Interviewer: The target is a four helix bundle protein from a Planctomycetota bacterium.

Target sequence: MRCEHLVVWQRAVELVTRVYRDVEVARGESDLVRQMRSAAVSIASNIAEGCQREGDAEFAHFLSIACGSCAEVECQLRLGKRIGALRGRTLPDIIVLSQEVGWMLRALGRRVRSGNSR

Starting nanobody, numbered sequentially: QVQLVESGGGSVQPGESLRLSCQASGRNFDFFGTAWYRQAPGKQRELVARIYHGGDIKYGDSAWGRFTISRDNTRNTVYLQMTSLNVEDTAVYYCNGRGLSEDIYLGLTDYWGRGTQVTVSS

Modelled complex:
Amino acid sequence: MRCEHLVVWQRAVELVTRVYRDVEVARGESDLVRQMRSAAVSIASNIAEGCQREGDAEFAHFLSIACGSCAEVECQLRLGKRIGALRGRTLPDIIVLSQEVGWMLRALGRRVRSGNSR
Amino acid sequence: QVQLVESGGGSVQPGESLRLSCQASGRNFDFFGTAWYRQAPGKQRELVARIYHGGDIKYGDSAWGRFTISRDNTRNTVYLQMTSLNVEDTAVYYCNGRGLSEDIYLGLTDYWGRGTQVTVSS
Repeated sequence: MRCEHLVVWQRAVELVTRVYRDVEVARGESDLVRQMRSAAVSIASNIAEGCQREGDAEFAHFLSIACGSCAEVECQLRLGKRIGALRGRTLPDIIVLSQEVGWMLRALGRRVRSGNSR
Repeated sequence: QVQLVESGGGSVQPGESLRLSCQASGRNFDFFGTAWYRQAPGKQRELVARIYHGGDIKYGDSAWGRFTISRDNTRNTVYLQMTSLNVEDTAVYYCNGRGLSEDIYLGLTDYWGRGTQVTVSS
């Protein structure tokens, strides 16, 4: 299965793009942003790795790992917003996008475990 | 597959309130987002309000300040509380759910209810 055909991968790439491009960072918060960007890239990377694996169990496993990275990004976005470390008029939309990706990963994971996979 | 069932529509006078309910037939709301849309005769269907899985809410222009969307997870129901109704609010109100399509390559898909009529007249 080619991961670029999965909508969840496409949405994860959009999330990475928005995290790099559209999140405004307060002075002195470079460590939060670096960690968040790394976690965001890991979402897309783990989906892609799951797509290369030969069985549904391994695919579901990598989707679960990607889901964990997505939860990390959502936490960092919400925390950063609350403490003023992250800003921008579209930050609420980016948080919603992170929730969409996480929801899709969980939904796809359930489908793969039930045998209604790719 | 999934059938969304709206209830709570009816006829009211201007200034009165109505509460619309939307429930998925035979299963929980497993949607990324659930929304209310409306369509008046001769007009395009328009977003009234949407509540996302994580609780974030988006209101359409027509709902500003008068309508509230909420979700009751224990009853698996999404509500639209409408107050200060006026004649322009007369429309069929539709519940919409966005869920994962049967083909994962297609991504999210929309599921629609049949609608419930709201009529505001003196």

Designer: All structures and effects here come from computation, not experiment.

Interviewer: What does F31M+Y52R+L100F do? The binder's Phe31 grazes target Trp103, Tyr52 in CDR2 rests on Val96, and Leu100 in CDR3 lies against Trp103, Ala107 and Arg111.

Designer: It is expected to reduce affinity greatly, and no reliable pose emerges. Added charge or bulk may disrupt the nonpolar contacts.

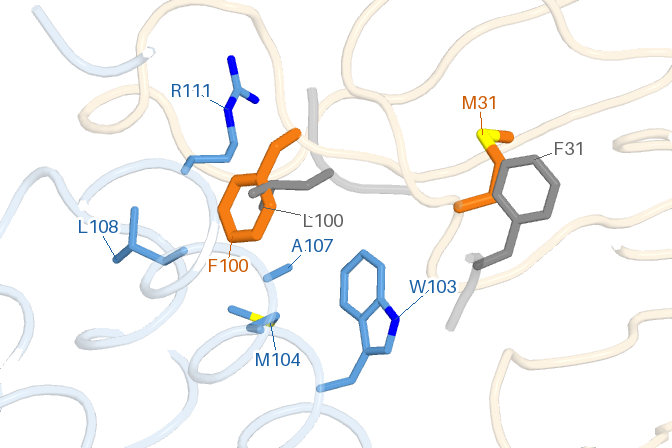
L100F and F31M near target Trp103, Ala107 and Arg111, with old side chains gray, new ones orange and target residues blue. Throughout, dashed lines are the polar contacts of just the one model drawn; the text follows the consensus of the predictions, so the two can differ.

Interviewer: And Y52R+L100D+I104T? This also changes CDR3's Ile104, which touches target Leu108 and Arg111.

Designer: Again, affinity is expected to fall sharply, with the binder's placement uncertain. Making all these side chains more polar probably sacrifices hydrophobic packing.

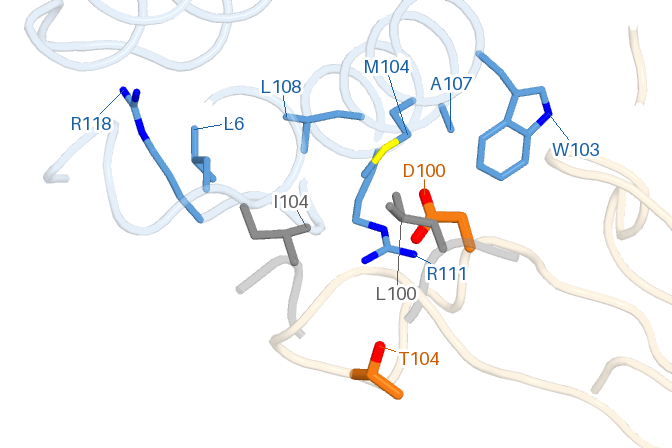
L100D and I104T, overlaid on the earlier pose, near target Trp103, Leu108 and Arg111.

Interviewer: What about F32I+L100F+L108K? Phe32 in CDR1 covers target Val96, Gln99, Glu100 and Trp103, while the binder's Leu108 meets Glu100, Trp103 and Met104.

Designer: A large reduction in affinity is expected, without a dependable pose. Every mutation alters a neighbor of target Trp103, so any could be responsible.

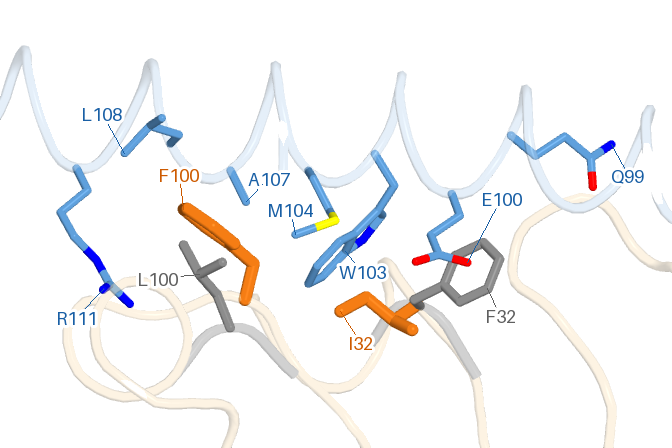
F32I and L100F, overlaid on the earlier pose, near target Glu100, Trp103 and Ala107.

Interviewer: How does D30L+E102Y+I104Q fare? The binder's Asp30 forms a salt bridge with target Arg110, and Glu102 has a backbone hydrogen bond to Arg111.

Designer: It is expected to reduce affinity, and its pose is unresolved. Removing acidic groups near the target's arginines may hurt, as may making binder position 104 polar.

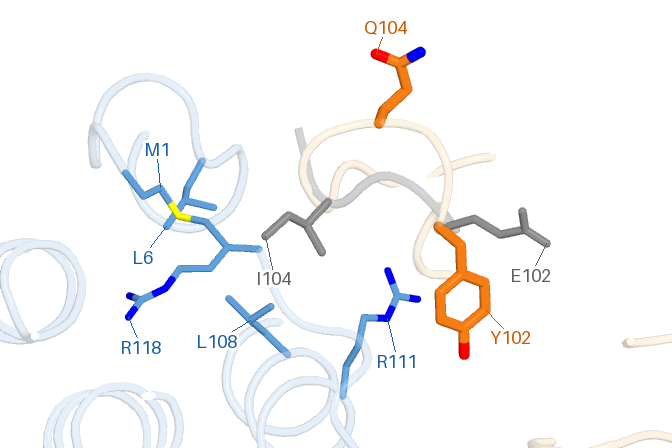
I104Q and E102Y, overlaid on the earlier pose, near target Leu108 and Arg111.

Interviewer: And G54N alone? Gly54 in CDR2 just brushes target Gln99.

Designer: Expected affinity is essentially unchanged. Asparagine also only brushes Gln99, suggesting spare room at this edge.

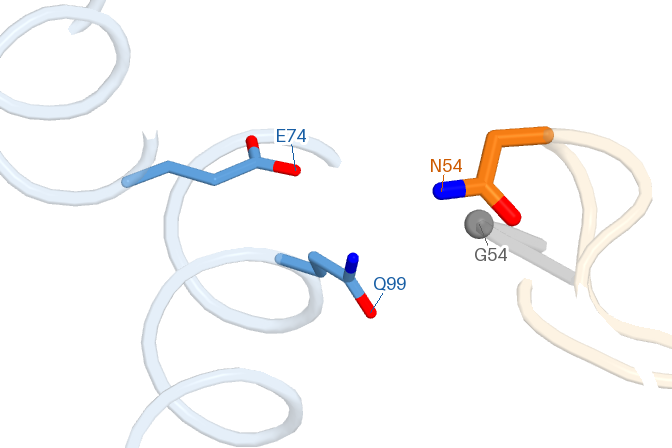
G54N near target Glu74 and Gln99.

Interviewer: What happens with G54D+S101P+I104P? Here Ser101 in CDR3 also changes, a residue with a backbone hydrogen bond to target Arg111.

Designer: This mutant is expected to enhance affinity and becomes the best design so far. Pro104 touches target Ala107 as well as Leu108 and Arg111, Pro101 has no lasting contact, and Asp54 skims Arg78 and Gln99. The binder's Lys58 and Arg98 gain salt bridges to target Asp93 and Glu100, respectively, though Arg98 also approaches the like-charged Arg11. Binder Asp56 loses its bridge to Arg78, and binder Leu108 leaves Trp103. Prolines restrict the backbone and may hold CDR3 in a suitable shape, but no mutation can be credited individually.

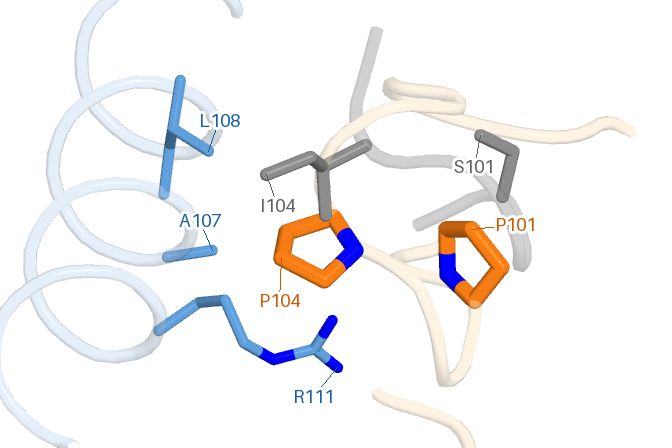
I104P and S101P, with the old binder overlaid on the new pose, near target Ala107, Leu108 and Arg111.

Interviewer: With those carried forward, what does F32L do to the binder residue covering target Val96, Gln99, Glu100 and Trp103?

Designer: It is expected to reduce affinity substantially. Leucine misses Val96, and the binder's His53 comes off Trp103, although Asp56 finds a salt bridge to target Lys81. The broad aromatic ring apparently fills this surface better.

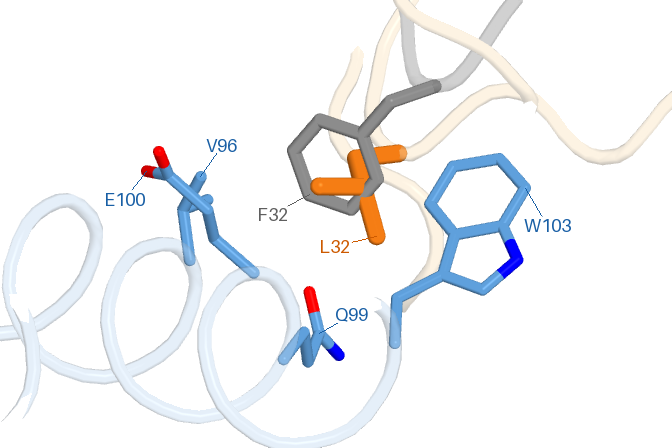
F32L beside target Val96, Gln99, Glu100 and Trp103.

Interviewer: And G33S next door? Gly33 makes no consistent contact with the target.

Designer: Enhanced affinity is expected, making this the best design so far. Serine makes no consistent contact either, and binder Asp30 eases off target Trp103, so the contacts don't explain the gain. Replacing a flexible glycine might steady CDR1.

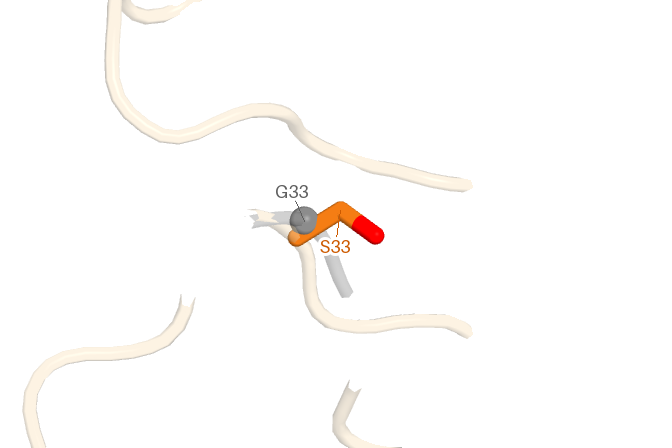
G33S, with no target residue near enough to be drawn.

Interviewer: Keeping Ser33, what about K58V? Lys58 in CDR2 now only lightly touches target Asp93.

Designer: Expected affinity drops steeply. Valine has no stable target contact, and regaining the contacts of binder Asp56 with Arg78 and binder Leu108 with Trp103 does not compensate. Lysine's long, positive side chain may attract Asp93 even without close packing.

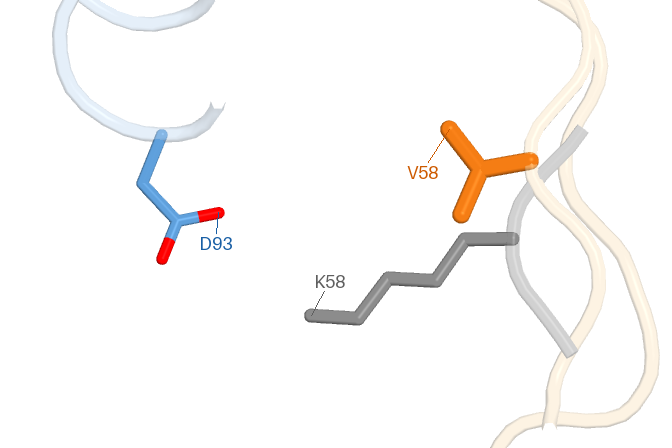
K58V near target Asp93.

Interviewer: Suppose it is part of Y52F+K58V+Y105L? Tyr52 still rests on target Val96, and Tyr105 in CDR3 now reaches Leu6, Phe59, Leu108 and Ser117.

Designer: That is expected to reduce affinity heavily too. The binder shifts, with Phe52 on target Val96 and Gln99, Val58 on Pro92 and Ile95, and Leu105 on Leu108 alone. Binder Phe32, His53 and Leu100 each lose packing, while Asp56 pairs with target Arg78 but nears the like-charged Glu74. The new contacts seem a poor exchange.

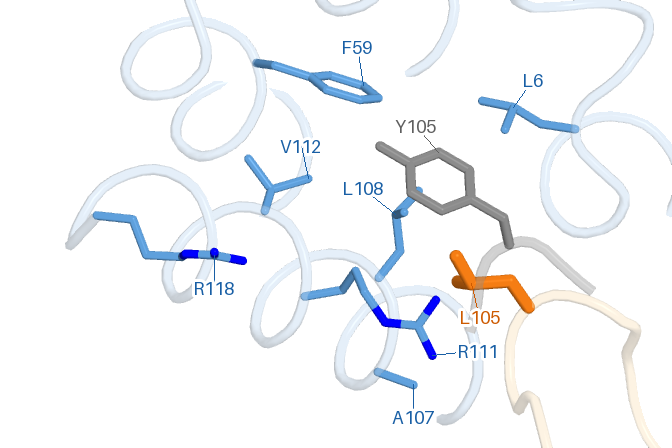
Y105L among target Leu6, Phe59 and Leu108.

Interviewer: What about L100S by itself? The binder's Leu100 sits against target Trp103 and Ala107.

Designer: A major loss of affinity is expected, and no convincing pose remains. Small, polar serine probably cannot cover that hydrophobic patch.

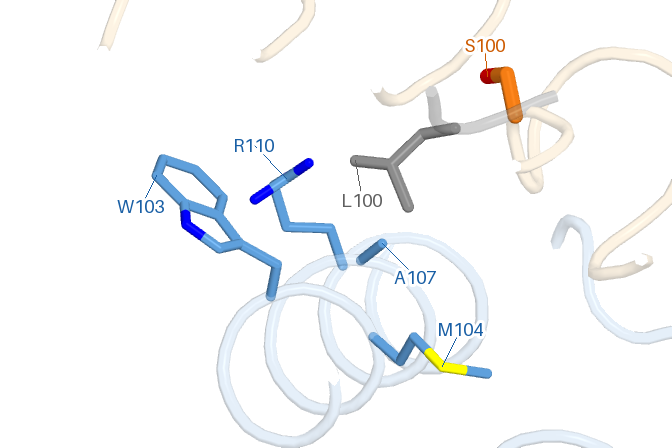
L100S near target Trp103, Met104 and Ala107.

Interviewer: And Y52F+G99A+Y105L? This leaves Lys58 alone but changes CDR3's Gly99, which has no regular target contact.

Designer: It is expected to reduce affinity considerably. Phe52 keeps target Val96 and Ala99 adds no contact, while Leu105 again holds only Leu108. Losing tyrosine's reach is a plausible cause, though the missing hydroxyl at 52 or a less flexible backbone at 99 could contribute.

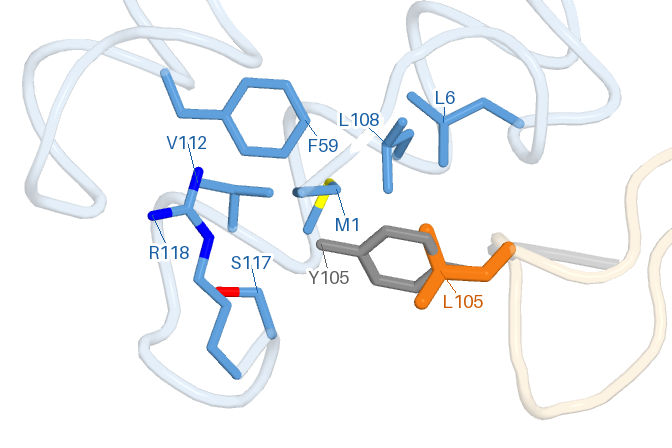
Y105L near target Leu6, Phe59, Leu108 and Ser117.

Interviewer: How about F31T+R98I+E102R? The binder's Phe31 grazes target Trp103, Arg98 pairs with Glu100 near Arg11, and Glu102 has its backbone bond to Arg111.

Designer: Affinity is expected to be much lower, and the pose is indeterminate. Isoleucine cannot form the salt bridge, and arginine at binder position 102 could repel target Arg111.

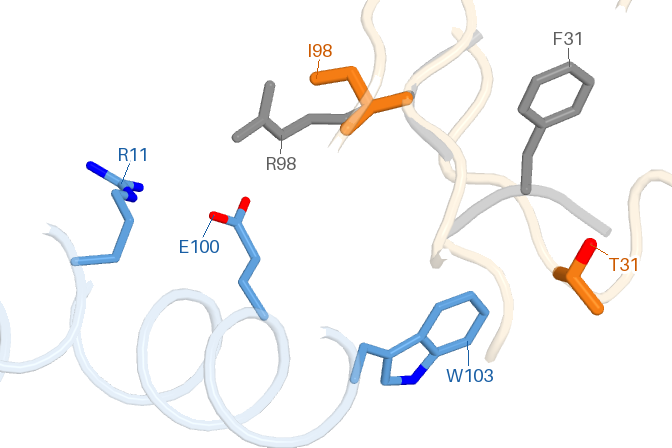
R98I and F31T, overlaid on the earlier pose, near target Arg11, Glu100 and Trp103.

Interviewer: What does D30L+D54S+L108M do? The binder's Asp30 and Asp54 lightly touch target Trp103 and Gln99, respectively, and its Leu108 lies on Glu100 and Met104.

Designer: The expected result is a large reduction in affinity. Yet Leu30 and Met108 both pack against Trp103, Met108 keeps leucine's partners, and Ser54 skims Arg78 and Gln99. Binder Asp56 also regains its bridge to Arg78. These contacts don't account for the loss.

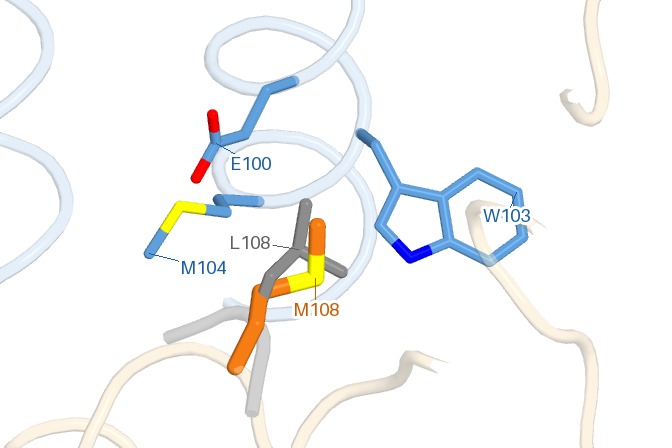
L108M beside target Glu100, Trp103 and Met104.

Interviewer: And H53Y+E102D+P104I? His53 in CDR2 leans on target Trp103, Glu102 bonds to Arg111, and Pro104 nestles against Ala107, Leu108 and Arg111.

Designer: This mutant is expected to reduce affinity. Tyr53 adds target Gln99 and Asp102 keeps the backbone bond, but Ile104 trades Ala107 and Arg111 for Ser117 and Arg118. Binder Asp30 recovers its bridge to Arg110, while Phe32 and Tyr52 both leave Val96. That lost packing, or a looser CDR3, may outweigh the gains.

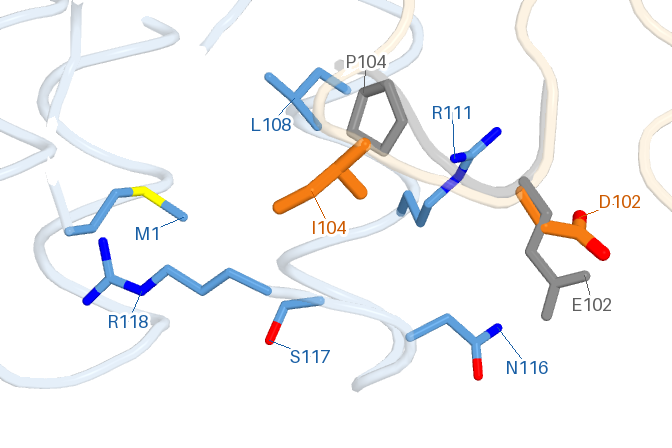
P104I and E102D, with the old binder overlaid on the new pose, near target Leu108, Arg111 and Arg118.

Interviewer: What about D30T alone, where the binder's aspartate just grazes target Trp103?

Designer: No appreciable change in affinity is expected, so Asp30 stays. Threonine packs against Trp103 and binder Leu100 picks up Met104, apparently to little benefit. The negative charge here seems dispensable.

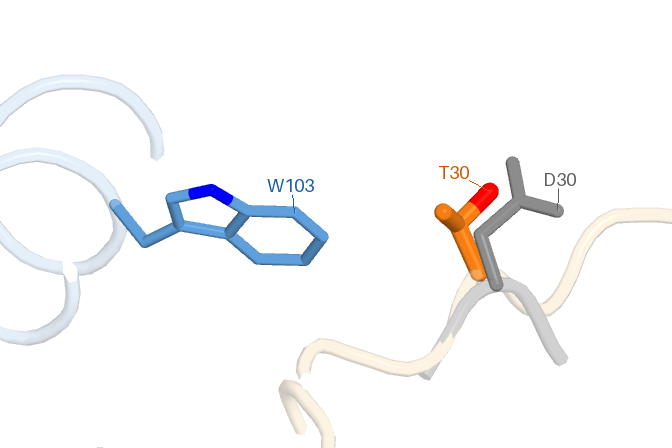
D30T beside target Trp103.

Interviewer: How does Y52R+L100Y+L108W compare? These binder residues cover target Val96, Trp103 with Ala107, and Glu100 with Met104, respectively.

Designer: It is expected to reduce affinity drastically, leaving no trustworthy pose. The larger rings may crowd the target's helix, but every mutant containing Y52R has lost its pose, so that could be the cause instead.

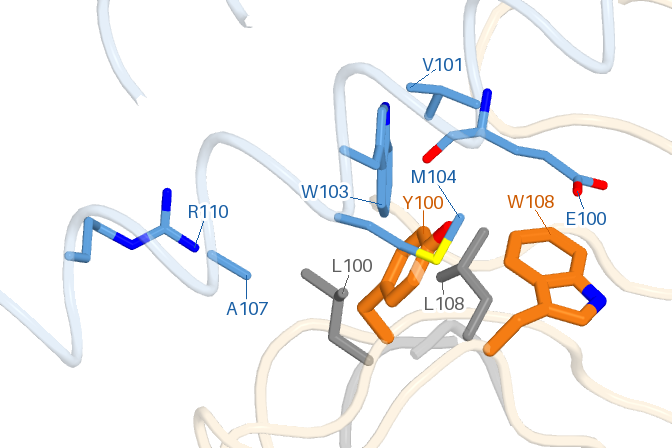
L100Y and L108W, overlaid on the earlier pose, near target Trp103, Met104 and Ala107.

Interviewer: And R98L+L100R+Y105V? That changes the binder's bridge to target Glu100, its leucine on Trp103 and Ala107, and its tyrosine reaching Leu6, Phe59, Leu108 and Ser117.

Designer: Reduced affinity is expected. In a shifted pose, Leu98 only brushes target Val96, Arg100 keeps just Trp103, and Val105 moves onto Ala107, Leu108 and Arg111. Binder Tyr52 gains a hydrogen bond to Asp93, but Phe32 and His53 both lose Trp103. Giving up the salt bridge and aromatic packing probably costs more than the shift recovers.

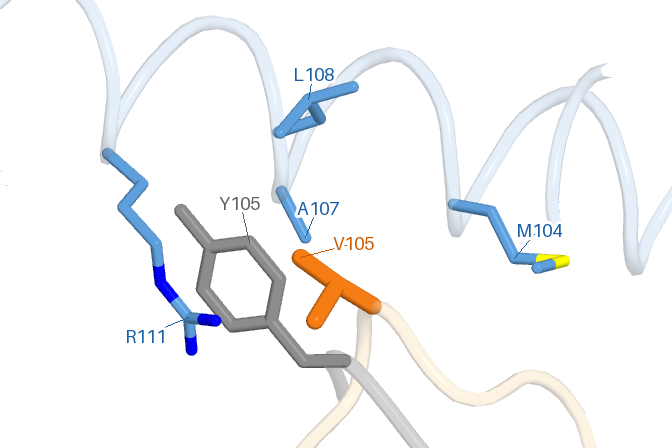
Y105V, with the old binder overlaid on the new pose, near target Ala107, Leu108 and Arg111.

Interviewer: Which design comes out best overall?

Designer: The one carrying G33S+G54D+S101P+I104P. It is expected to enhance affinity greatly over the start, though its modelled interface is only moderately certain.

Its sequence: QVQLVESGGGSVQPGESLRLSCQASGRNFDFFSTAWYRQAPGKQRELVARIYHDGDIKYGDSAWGRFTISRDNTRNTVYLQMTSLNVEDTAVYYCNGRGLPEDPYLGLTDYWGRGTQVTVSS

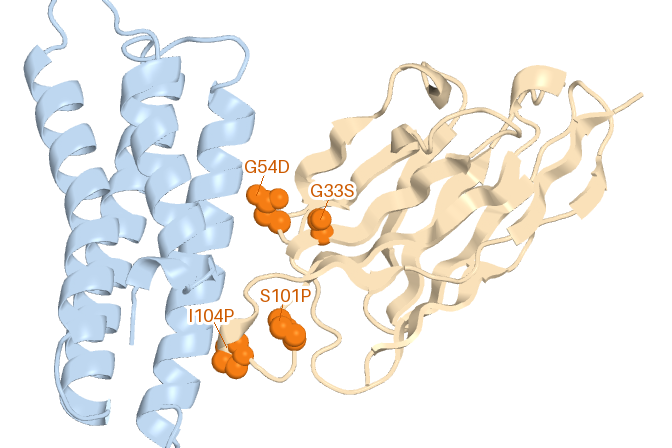
The final complex, with the target pale blue, the binder pale orange and the changed side chains as orange spheres.

Interviewer: So what does this target want from a binder?

Designer: The predictions favor close packing along the target helix from Val96 to Arg111. Single mutations support an aromatic Phe32 and a hydrophobic Leu100 around target Trp103, a positive Lys58 near Asp93, and serine over glycine at binder position 33.

Other preferences rest on contacts and combined mutations. They include Tyr52 on target Val96, His53 on Trp103, binder Leu108 on Met104, prolines at binder positions 101 and 104, and a far-reaching Tyr105 toward Leu6 and Phe59. Binder Arg98 pairs with target Glu100, while Asp103 forms a salt bridge and Glu102 a backbone hydrogen bond with Arg111.

Binder positions 30 and 54 appear to tolerate some small polar replacements. The predictions argue against shrinking Phe32, Leu100 or Lys58 and, less directly, against shortening Tyr105 or putting charge or extra bulk into the hydrophobic contacts.